# Shaping a minibinder against an SCP2 domain

The target is an SCP2 domain-containing protein from a candidate division WOR-3 bacterium, and the sequence here may cover just one domain of it.

Target sequence: MKYIKRIYVKITFWFLGRIFTFLHKIDPEVEKYWQKIENAQTFGFFIEPSGPCLLIERVNRKIKTSSKCIENADILFIFKTLNSAFEVFTAQKSTIRSYAENRILIKGDIGEVMWFMRIVDRVEFYLFPRFIAKRVIKKLPEMNFLTLALRRFLLILRFVLG

The site is largely helical, with a strand and some loops contributing. Hydrophobic side chains, including target Ile96, Ile110 and Met114, lie among charged ones such as Glu38, Arg97 and Arg118.

The binder is a 91-residue minibinder that faces this site with helices 1 and 2.

Starting design: GKKKKKKLKKQLLLYIKFIIDFLNQYPKQLKEGKHESSKSSKKTVEVFDEKKEEVKEEVKEFDDDEELKKALKEYEKSVKELKKLVKEKNQ

The predicted pose of the binder on its target:
């Protein structure tokens, strides 16, 4: 059971990372949110004790991602157990509920963390079907069907073309 | 329906409590040497003040719900305390 949960989270982090590297180029709101984060350059998702991990690095408006486990990222989301992460990424619990239950630690400048969470919510909106997304995201973006379909198509093309 | 609206209320209440708890970490962050510039401190105030206005509009949709109004007042108090701390830091 833990092996399957670990693989699921690794795959989810891979998809999140691919979306993070490209989404700001096709969604102006995401670029706006990135611009509001003036100081933080590294953003981490870390599952105790030894991963899986997702690291997002921002340099000169370029966004790179990797599976490196960095405990001193400028903004860091720490999931205390693999199951805590699995529950969030299978939409069994919201991130906010998991935080309230002491299953997640959030580190970083509180103002910039709030902007980063908007980015994460928007990334999840593109990643998940609407019926799943509405269970984990407080407020779904207002976006017409054609715009959403086009942007998801561009994300798929990015996955294929690299 | 009524069941969907109760779920939305619970989500909003939880969100307000999260924001308040997260905002109250600011004094600890000051001790750790974060927010050393007055520009950084003022931007933090702006973020939570803007978020406060967003939450206020969402609370209006629940027809004077007393639990949400109480939570919103607590959030407003926390933002006021944040502004006070930032003012004291910059003097």
């Amino acid at each position: 059971m833990k092996y399957i949960k670990r693989i699921y989270v690794k795959i989810t982090f891979w998809f999140l990372g691919r979306i993070f590297t490209f989404l700001h180029k096709i969604d102006p709101e995401v670029e706006k949110y990135w611009q509001k984060i003036e100081n933080a350059q590294t953003f981490g998702f870390f599952i105790e004790p030894s991963g899986p991990c997702l690291l997002i690095e921002r340099v000169n408006r370029k966004i790179k991602t990797s599976s490196k486990c960095i405990e001193n990222a400028d903004i860091l989301f720490i999931f205390k157990t693999l199951n805590s992460a699995f529950e969030v990424f299978t939409a069994q619990k919201s991130t906010i509920r998991s935080y309230a239950e002491n299953r997640i630690l959030i580190k970083g400048d509180i103002g910039e963390v709030m902007w980063f969470m908007r980015i994460v919510d928007r990334v999840e909106f593109y990643l998940f079907p609407r019926f799943i997304a509405k269970r984990v995201i407080k407020k779904l973006p207002e976006m017409n069907f054609l715009t959403l379909a086009l942007r998801r198509f561009l994300l798929i093309l990015r996955f294929v073309l690299g | 329906g009524k069941k969907k609206k109760k779920k939305l209320k619970k989500q909003l209440l939880l969100y307000i409590k999260f924001i308040i708890d997260f905002l109250n970490q600011y004094p600890k962050q000051l001790k750790e040497g974060k927010h050393e510039s007055s520009k950084s401190s003022k931007k933090t105030v702006e973020v939570f003040d803007e978020k406060k206005e967003e939450v206020k509009e969402e609370v209006k949709e629940f027809d004077d719900d007393e639990e949400l109004k109480k939570a919103l007042k607590e959030y407003e108090k926390s933002v006021k305390e944040l502004k006070k701390l930032v003012k004291e830091k910059n003097q």

Every structure here is computed, and every binding outcome is a prediction rather than a measurement. Each variant is compared with the baseline, the best design so far. All replacements are in the binder.

## p.Gln25Tyr/p.Gln29Asn

Should this variant be expected to bind worse than the baseline?

Prediction: Yes, far worse. In helix 1, Gln25 hydrogen-bonds to target Tyr99, and Gln29 to the backbone of target Gly108 and Ile110. A bulky ring and a shorter amide may not reproduce those bonds, but the variant has no reliable pose to inspect.

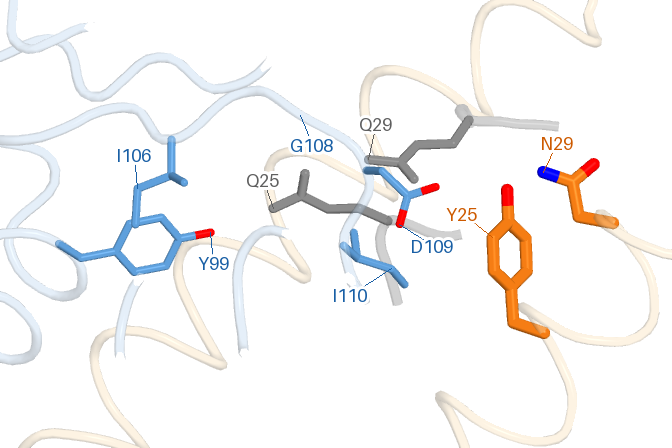
p.Gln25Tyr/p.Gln29Asn laid onto the baseline pose near target Tyr99, Gly108 and Ile110, with old side chains gray, new ones orange and target residues blue. In every panel, a dashed line is a polar contact in that particular model; a bond that most other predictions lack is treated as absent in the text.

## p.Leu14Ala/p.Leu23Val/p.Gln25Met

Do these replacements weaken or strengthen modelled binding?

Prediction: They weaken it greatly, leaving the placement uncertain. Along helix 1, Leu14 rests against target Ile96 and Arg97, while Leu23 grazes target Ile110. Both shrink, and methionine lacks the amide that Gln25 offers target Tyr99. Any of these changes could be responsible.

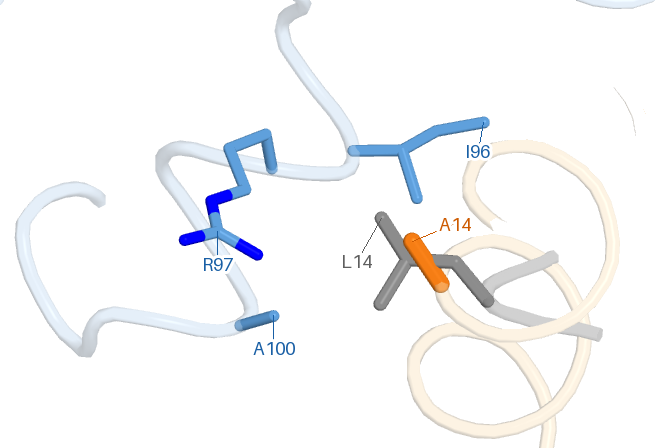
p.Leu14Ala beside target Ile96, Arg97 and Ala100.

## p.Phe22Met

Does p.Phe22Met raise predicted binding?

Prediction: It does, by a large margin. Phe22, in helix 1, lies against target Ile106, Ile110, Val113 and Met114. Methionine keeps only Ile110 and Val113, and binder Leu14 loses target Ile96. The gain despite these losses suggests that a flexible hydrophobic chain fits this patch better than a rigid ring. This variant becomes the baseline.

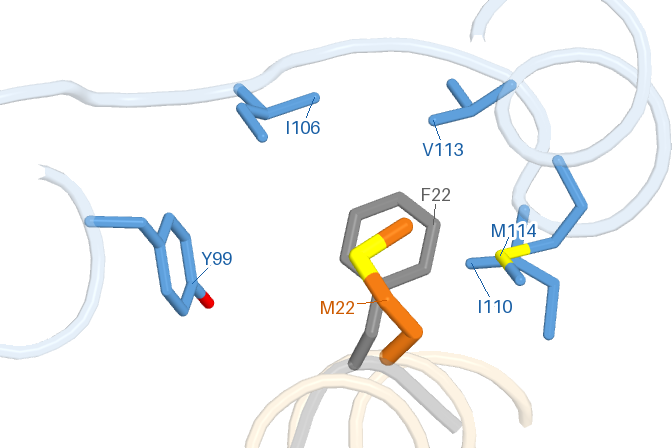
p.Phe22Met among target Ile106, Ile110, Val113 and Met114.

## p.Leu14Ile/p.Phe18Tyr/p.Gln29Glu

With these replacements, would we expect a poorer binder?

Prediction: Yes, a much poorer one, with no dependable pose. Phe18 of helix 1 nestles among target Ile96, Tyr99, Ile106, Met114 and Met117, where an added hydroxyl may be hard to accommodate. Isoleucine also reshapes the contact with target Arg97, and glutamate cannot donate hydrogen bonds to the target backbone as Gln29 can.

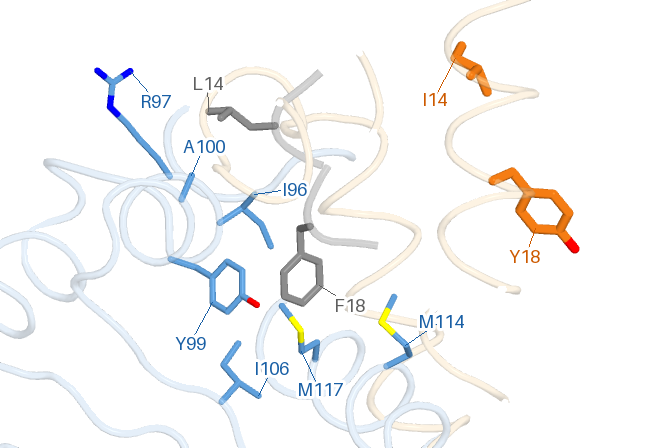
p.Leu14Ile/p.Phe18Tyr overlaid on the baseline pose near target Ile96, Arg97, Tyr99 and Met117.

## p.Lys7Glu/p.Gln25Arg

What does this pair do to computed affinity?

Prediction: Nothing meaningful. Position 7 in helix 1 has no steady target contact before or after. Where Gln25 only brushes target Tyr99 and Ile110, arginine hydrogen-bonds to the Ile106 backbone and leans on Ile110.

Binder Met22 gains target Met114, and Gln29 trades target Gly108 for Asp109, but binder Asp21 and Tyr26 lose their packing. Gains and losses may cancel, and the baseline stays.

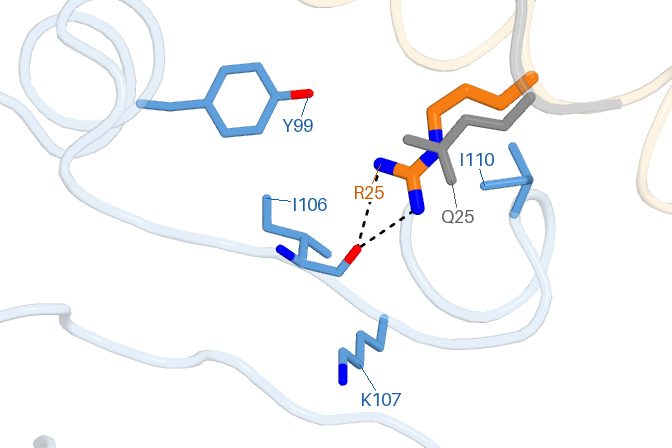
p.Gln25Arg near target Tyr99, Ile106 and Ile110.

## p.Gln11Glu/p.Lys43Asn

What is this pair likely to do to binding?

Prediction: Likely diminish it sharply. Gln11 in helix 1 only skims target Lys134 and Arg135, while Lys43 in helix 2 forms a salt bridge with target Glu38. Asparagine cannot keep that bridge, but without a credible pose the cause remains open.

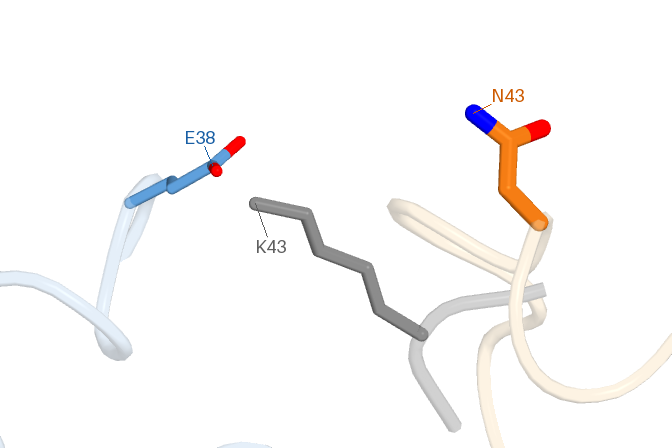
p.Lys43Asn superimposed on the baseline pose beside target Glu38.

## p.Asp21Ile/p.Glu50Asp

Should we expect this variant to bind worse than the baseline?

Prediction: Yes, far worse, and it finds no settled position. Asp21 in helix 1 sits against target Tyr99, and Glu50 in helix 2 lightly touches target Trp115 and Arg118. One replacement removes a charge and the other shortens a charged side chain; their effects cannot be separated.

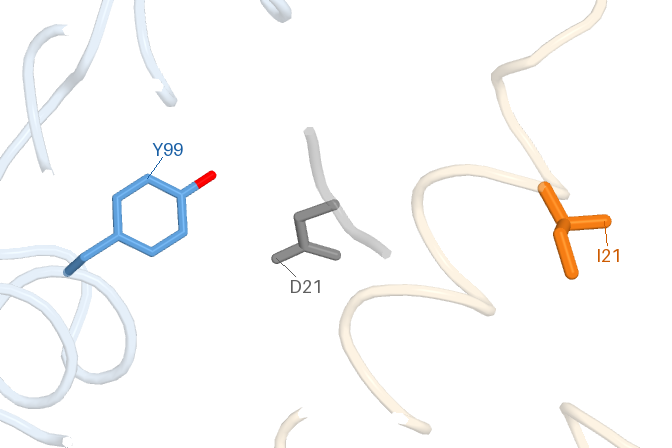
p.Asp21Ile laid onto the baseline pose next to target Tyr99.

## p.Leu14Phe/p.Phe48Leu

Is this pair predicted to weaken or strengthen binding?

Prediction: Weaken it severely. Leu14 meets target Arg97, and Phe48 in helix 2 covers target Ile110 and Met114. Both positions stay hydrophobic, so size or shape may matter, though no trustworthy pose shows how.

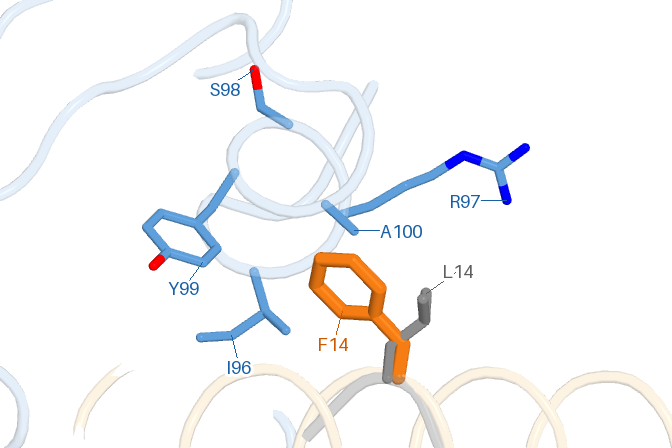
p.Leu14Phe overlaid on the baseline pose near target Ile96, Arg97 and Ala100.

## p.Ser40Gln

Does p.Ser40Gln raise modelled binding?

Prediction: It doesn't; it lowers it. Ser40 in helix 2 grazes target Asp109. The longer glutamine also reaches target Asn39, but both contacts are faint. They do not explain the drop.

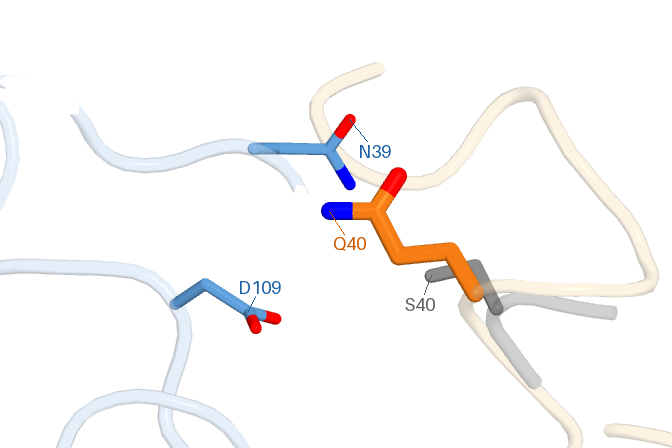
p.Ser40Gln beside target Asn39 and Asp109.

## p.Leu14Val/p.Gln25His/p.Phe48Tyr

Suppose these replacements were present: would the predicted binder be poorer?

Prediction: Yes, much poorer, with its placement unresolved. Valine shortens the reach toward target Arg97, histidine sets a ring near target Tyr99, and tyrosine brings a hydroxyl toward hydrophobic target Ile110 and Met114. None can be singled out.

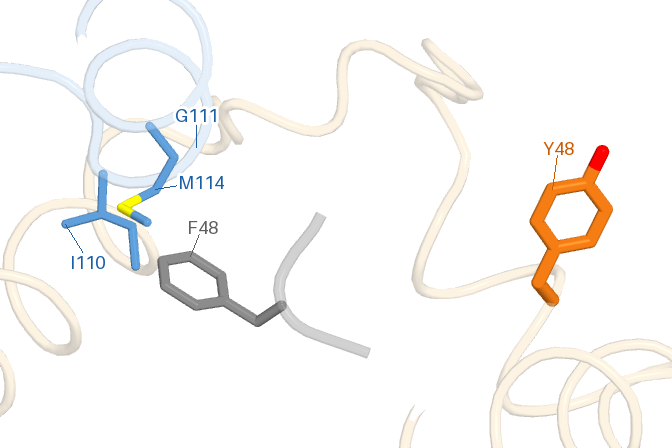
p.Phe48Tyr superimposed on the baseline pose near target Ile110, Gly111 and Met114.

## p.Glu36Asn

What does p.Glu36Asn do to predicted affinity?

Prediction: It lowers it greatly, and no convincing pose emerges. Binder Glu36 lies in the loop between helices 1 and 2 and has no steady target contact, so the contacts offer no explanation.

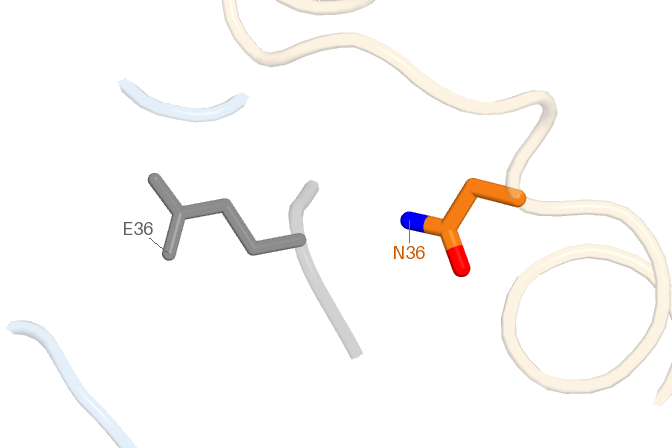
p.Glu36Asn laid onto the baseline pose, with no target residue close enough to draw.

## p.Gln25Ile

What is p.Gln25Ile likely to do to binding?

Prediction: Likely diminish it steeply, leaving the pose in doubt. Gln25 only brushes target Tyr99 and Ile110, yet this replacement suffices alone. Since arginine is tolerated in an earlier pair, the position may prefer a long, flexible, polar side chain.

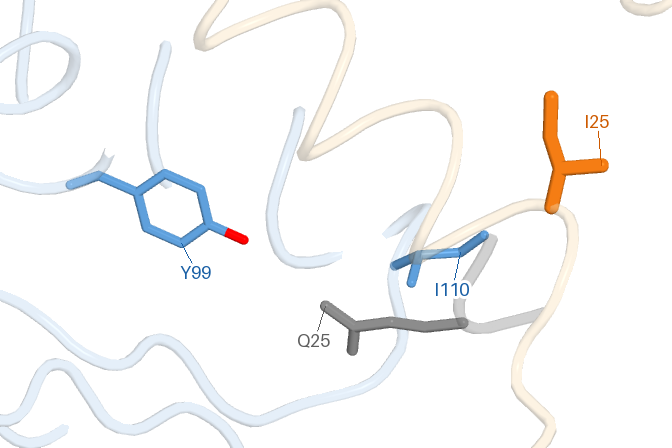
p.Gln25Ile overlaid on the baseline pose near target Tyr99 and Ile110.

## p.Phe18Leu/p.Phe48Tyr/p.Glu50Met

Is this variant expected to bind worse than the baseline?

Prediction: Yes, far worse, without a reliable pose. Leucine may underfill the space among target Ile96, Tyr99 and Met117. Tyrosine adds polarity near target Ile110, and methionine removes a negative charge near target Arg118. Each is a plausible cost.

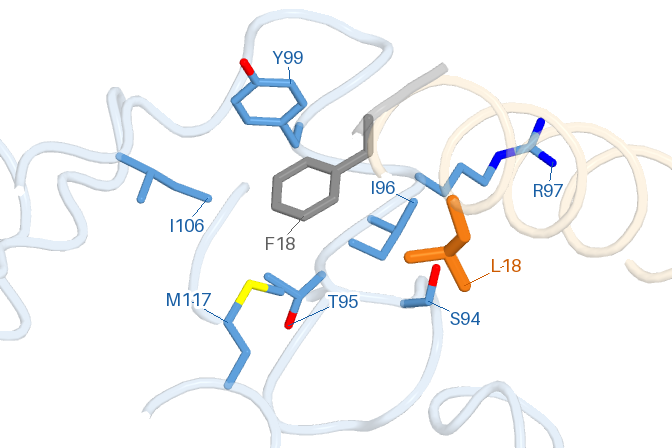
p.Phe18Leu superimposed on the baseline pose among target Ile96, Tyr99, Ile106 and Met117.

## p.Phe18Tyr/p.Leu23Phe/p.Lys51Glu

Do these replacements weaken or strengthen computed binding?

Prediction: They weaken it greatly. Lys51 in helix 2 rests on target Met114 near the like-charged Arg118, so glutamate could ease repulsion. But it arrives with a hydroxyl in Phe18's largely hydrophobic setting and extra bulk near target Ile110. With no dependable pose, its own effect stays unknown.

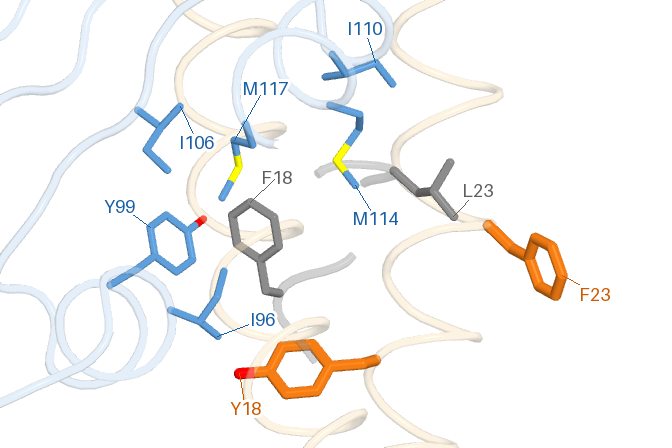
p.Phe18Tyr/p.Leu23Phe laid onto the baseline pose near target Ile96, Tyr99, Ile110 and Met114.

## p.Gln11Glu/p.Glu36Asn/p.Lys70Glu

Does this combination raise predicted binding?

Prediction: It does. Where Gln11 skims target Lys134 and Arg135, glutamate hydrogen-bonds to target Ser94, and binder Leu14 gains target Ala100. Binder positions 36, in the loop, and 70, in helix 3, have no steady target contact before or after.

The new bond may help, but no replacement can claim the credit, and both p.Gln11Glu and p.Glu36Asn have appeared in much weaker predictions. All three enter the baseline.

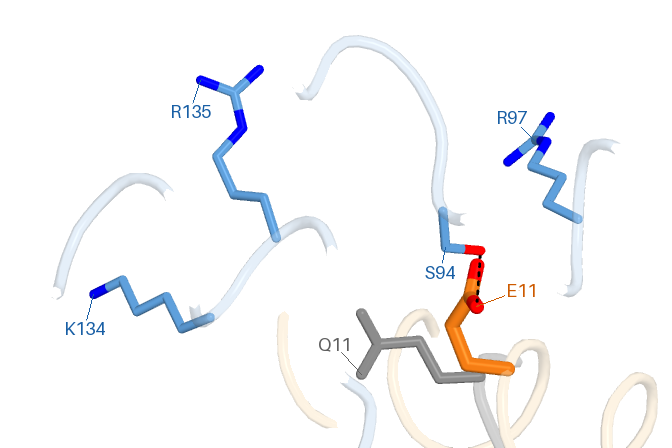
p.Gln11Glu near target Ser94, Arg97, Lys134 and Arg135.

## p.Lys7Glu/p.Lys43Asn

With this pair present, would we expect a poorer binder?

Prediction: No, a better one. Lys7 has no steady partner, whereas Glu7 forms a salt bridge with target Arg97. Asn43 gives up the bridge to target Glu38, instead lying against target Lys36 and hydrogen-bonding to its backbone. Its own backbone bonds to target Trp115.

Binder Ile19, Gln25 and Lys39 gain packing on target Met114, Ile110 and Glu38, respectively, while binder Glu54 loses its bridge to target Arg118. The new contacts seem to outweigh the losses, and both replacements join the baseline.

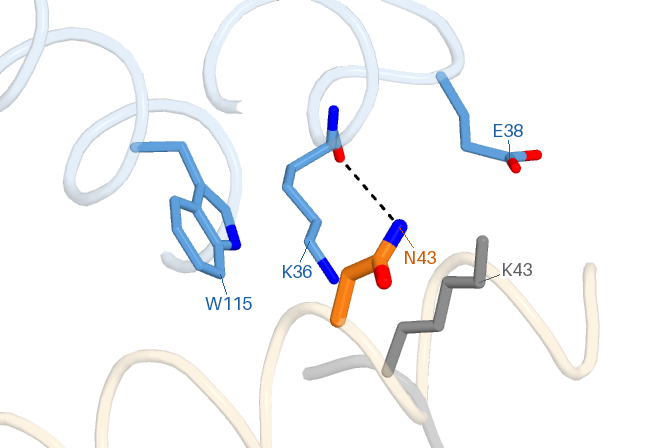
p.Lys43Asn beside target Lys36, Glu38 and Trp115.

## p.Leu14Gln/p.Asn43Tyr

What does this pair do to modelled affinity?

Prediction: It lowers it sharply, and the placement becomes uncertain. Glutamine puts a polar group where Leu14 meets target Arg97 and Ala100. Tyrosine may be too large to preserve Asn43's fit against target Lys36 and Trp115. Either could be costly.

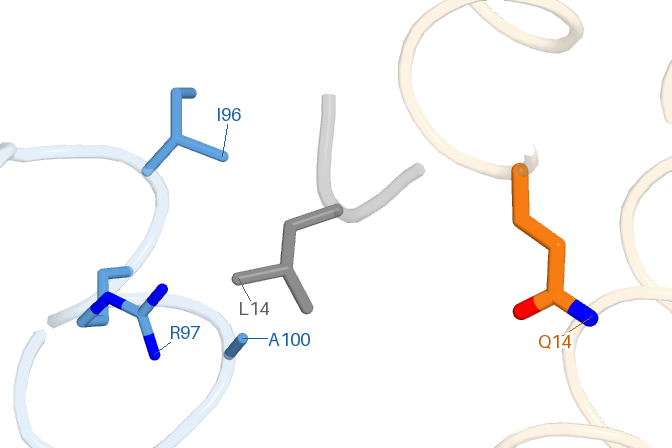
p.Leu14Gln overlaid on the baseline pose near target Ile96, Arg97 and Ala100.

## p.Ser40Gln

What is p.Ser40Gln likely to do to binding on this baseline?

Prediction: Likely nothing. Ser40 brushes target Glu38, Asn39 and Asp109. Glutamine now presses on Glu38 and hydrogen-bonds to the other two, but binder Ile19 loses target Met114, perhaps offsetting the gain. The baseline stays.

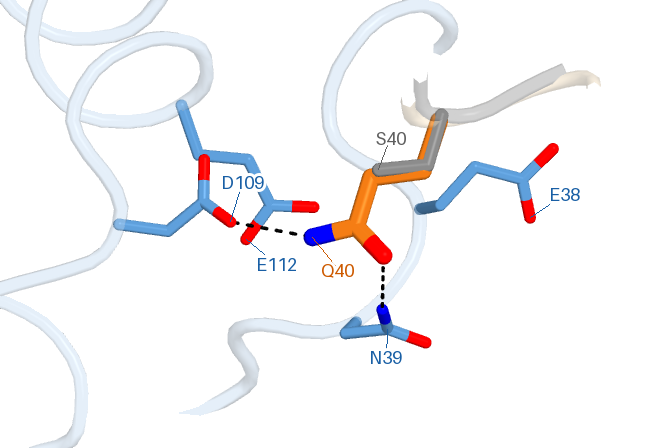
p.Ser40Gln among target Glu38, Asn39 and Asp109.

## The resulting design

The best design carries p.Lys7Glu/p.Gln11Glu/p.Phe22Met/p.Glu36Asn/p.Lys43Asn/p.Lys70Glu. It is predicted to bind far better than the starting design, and its modelled interface is confident.

Final sequence: GKKKKKELKKELLLYIKFIIDMLNQYPKQLKEGKHNSSKSSKNTVEVFDEKKEEVKEEVKEFDDDEELKEALKEYEKSVKELKKLVKEKNQ

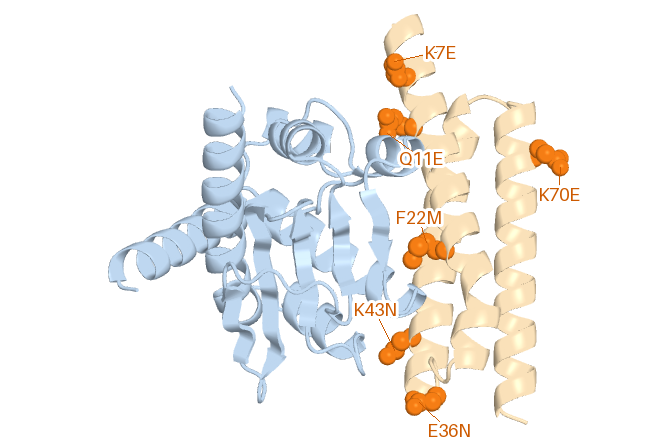
The whole final complex, with the target pale blue, the binder pale orange and side chains that differ from the start as orange spheres.

## What this target wants

The predictions favor a closely fitted hydrophobic center. Binder Phe18 sits among target Ile96, Tyr99, Ile106, Met114 and Met117, with Leu14 on target Arg97 and Ala100. Binder Val47 and Phe48 cover target Met114, with Trp115 and Ile110 alongside. Flexible methionine at binder position 22, against target Ile110 and Val113, is the only gain traced to one replacement.

Around that center, the models favor complementary polar groups. Binder Glu7 and Glu11 pair with target Arg97, Glu46 with Lys36, Glu50 with Arg118, Glu58 with Lys138, and Lys39 with Glu38. Binder amides Gln29 and Asn43 hydrogen-bond to the target backbone.

The predictions argue against isoleucine at binder position 25, where a long polar side chain seems safer. They also discourage changing Leu14, Phe18 or Phe48, although those positions are only tested alongside others. Extra contacts need not improve predicted binding, and a replacement that fares badly in one setting can belong to a better design in another.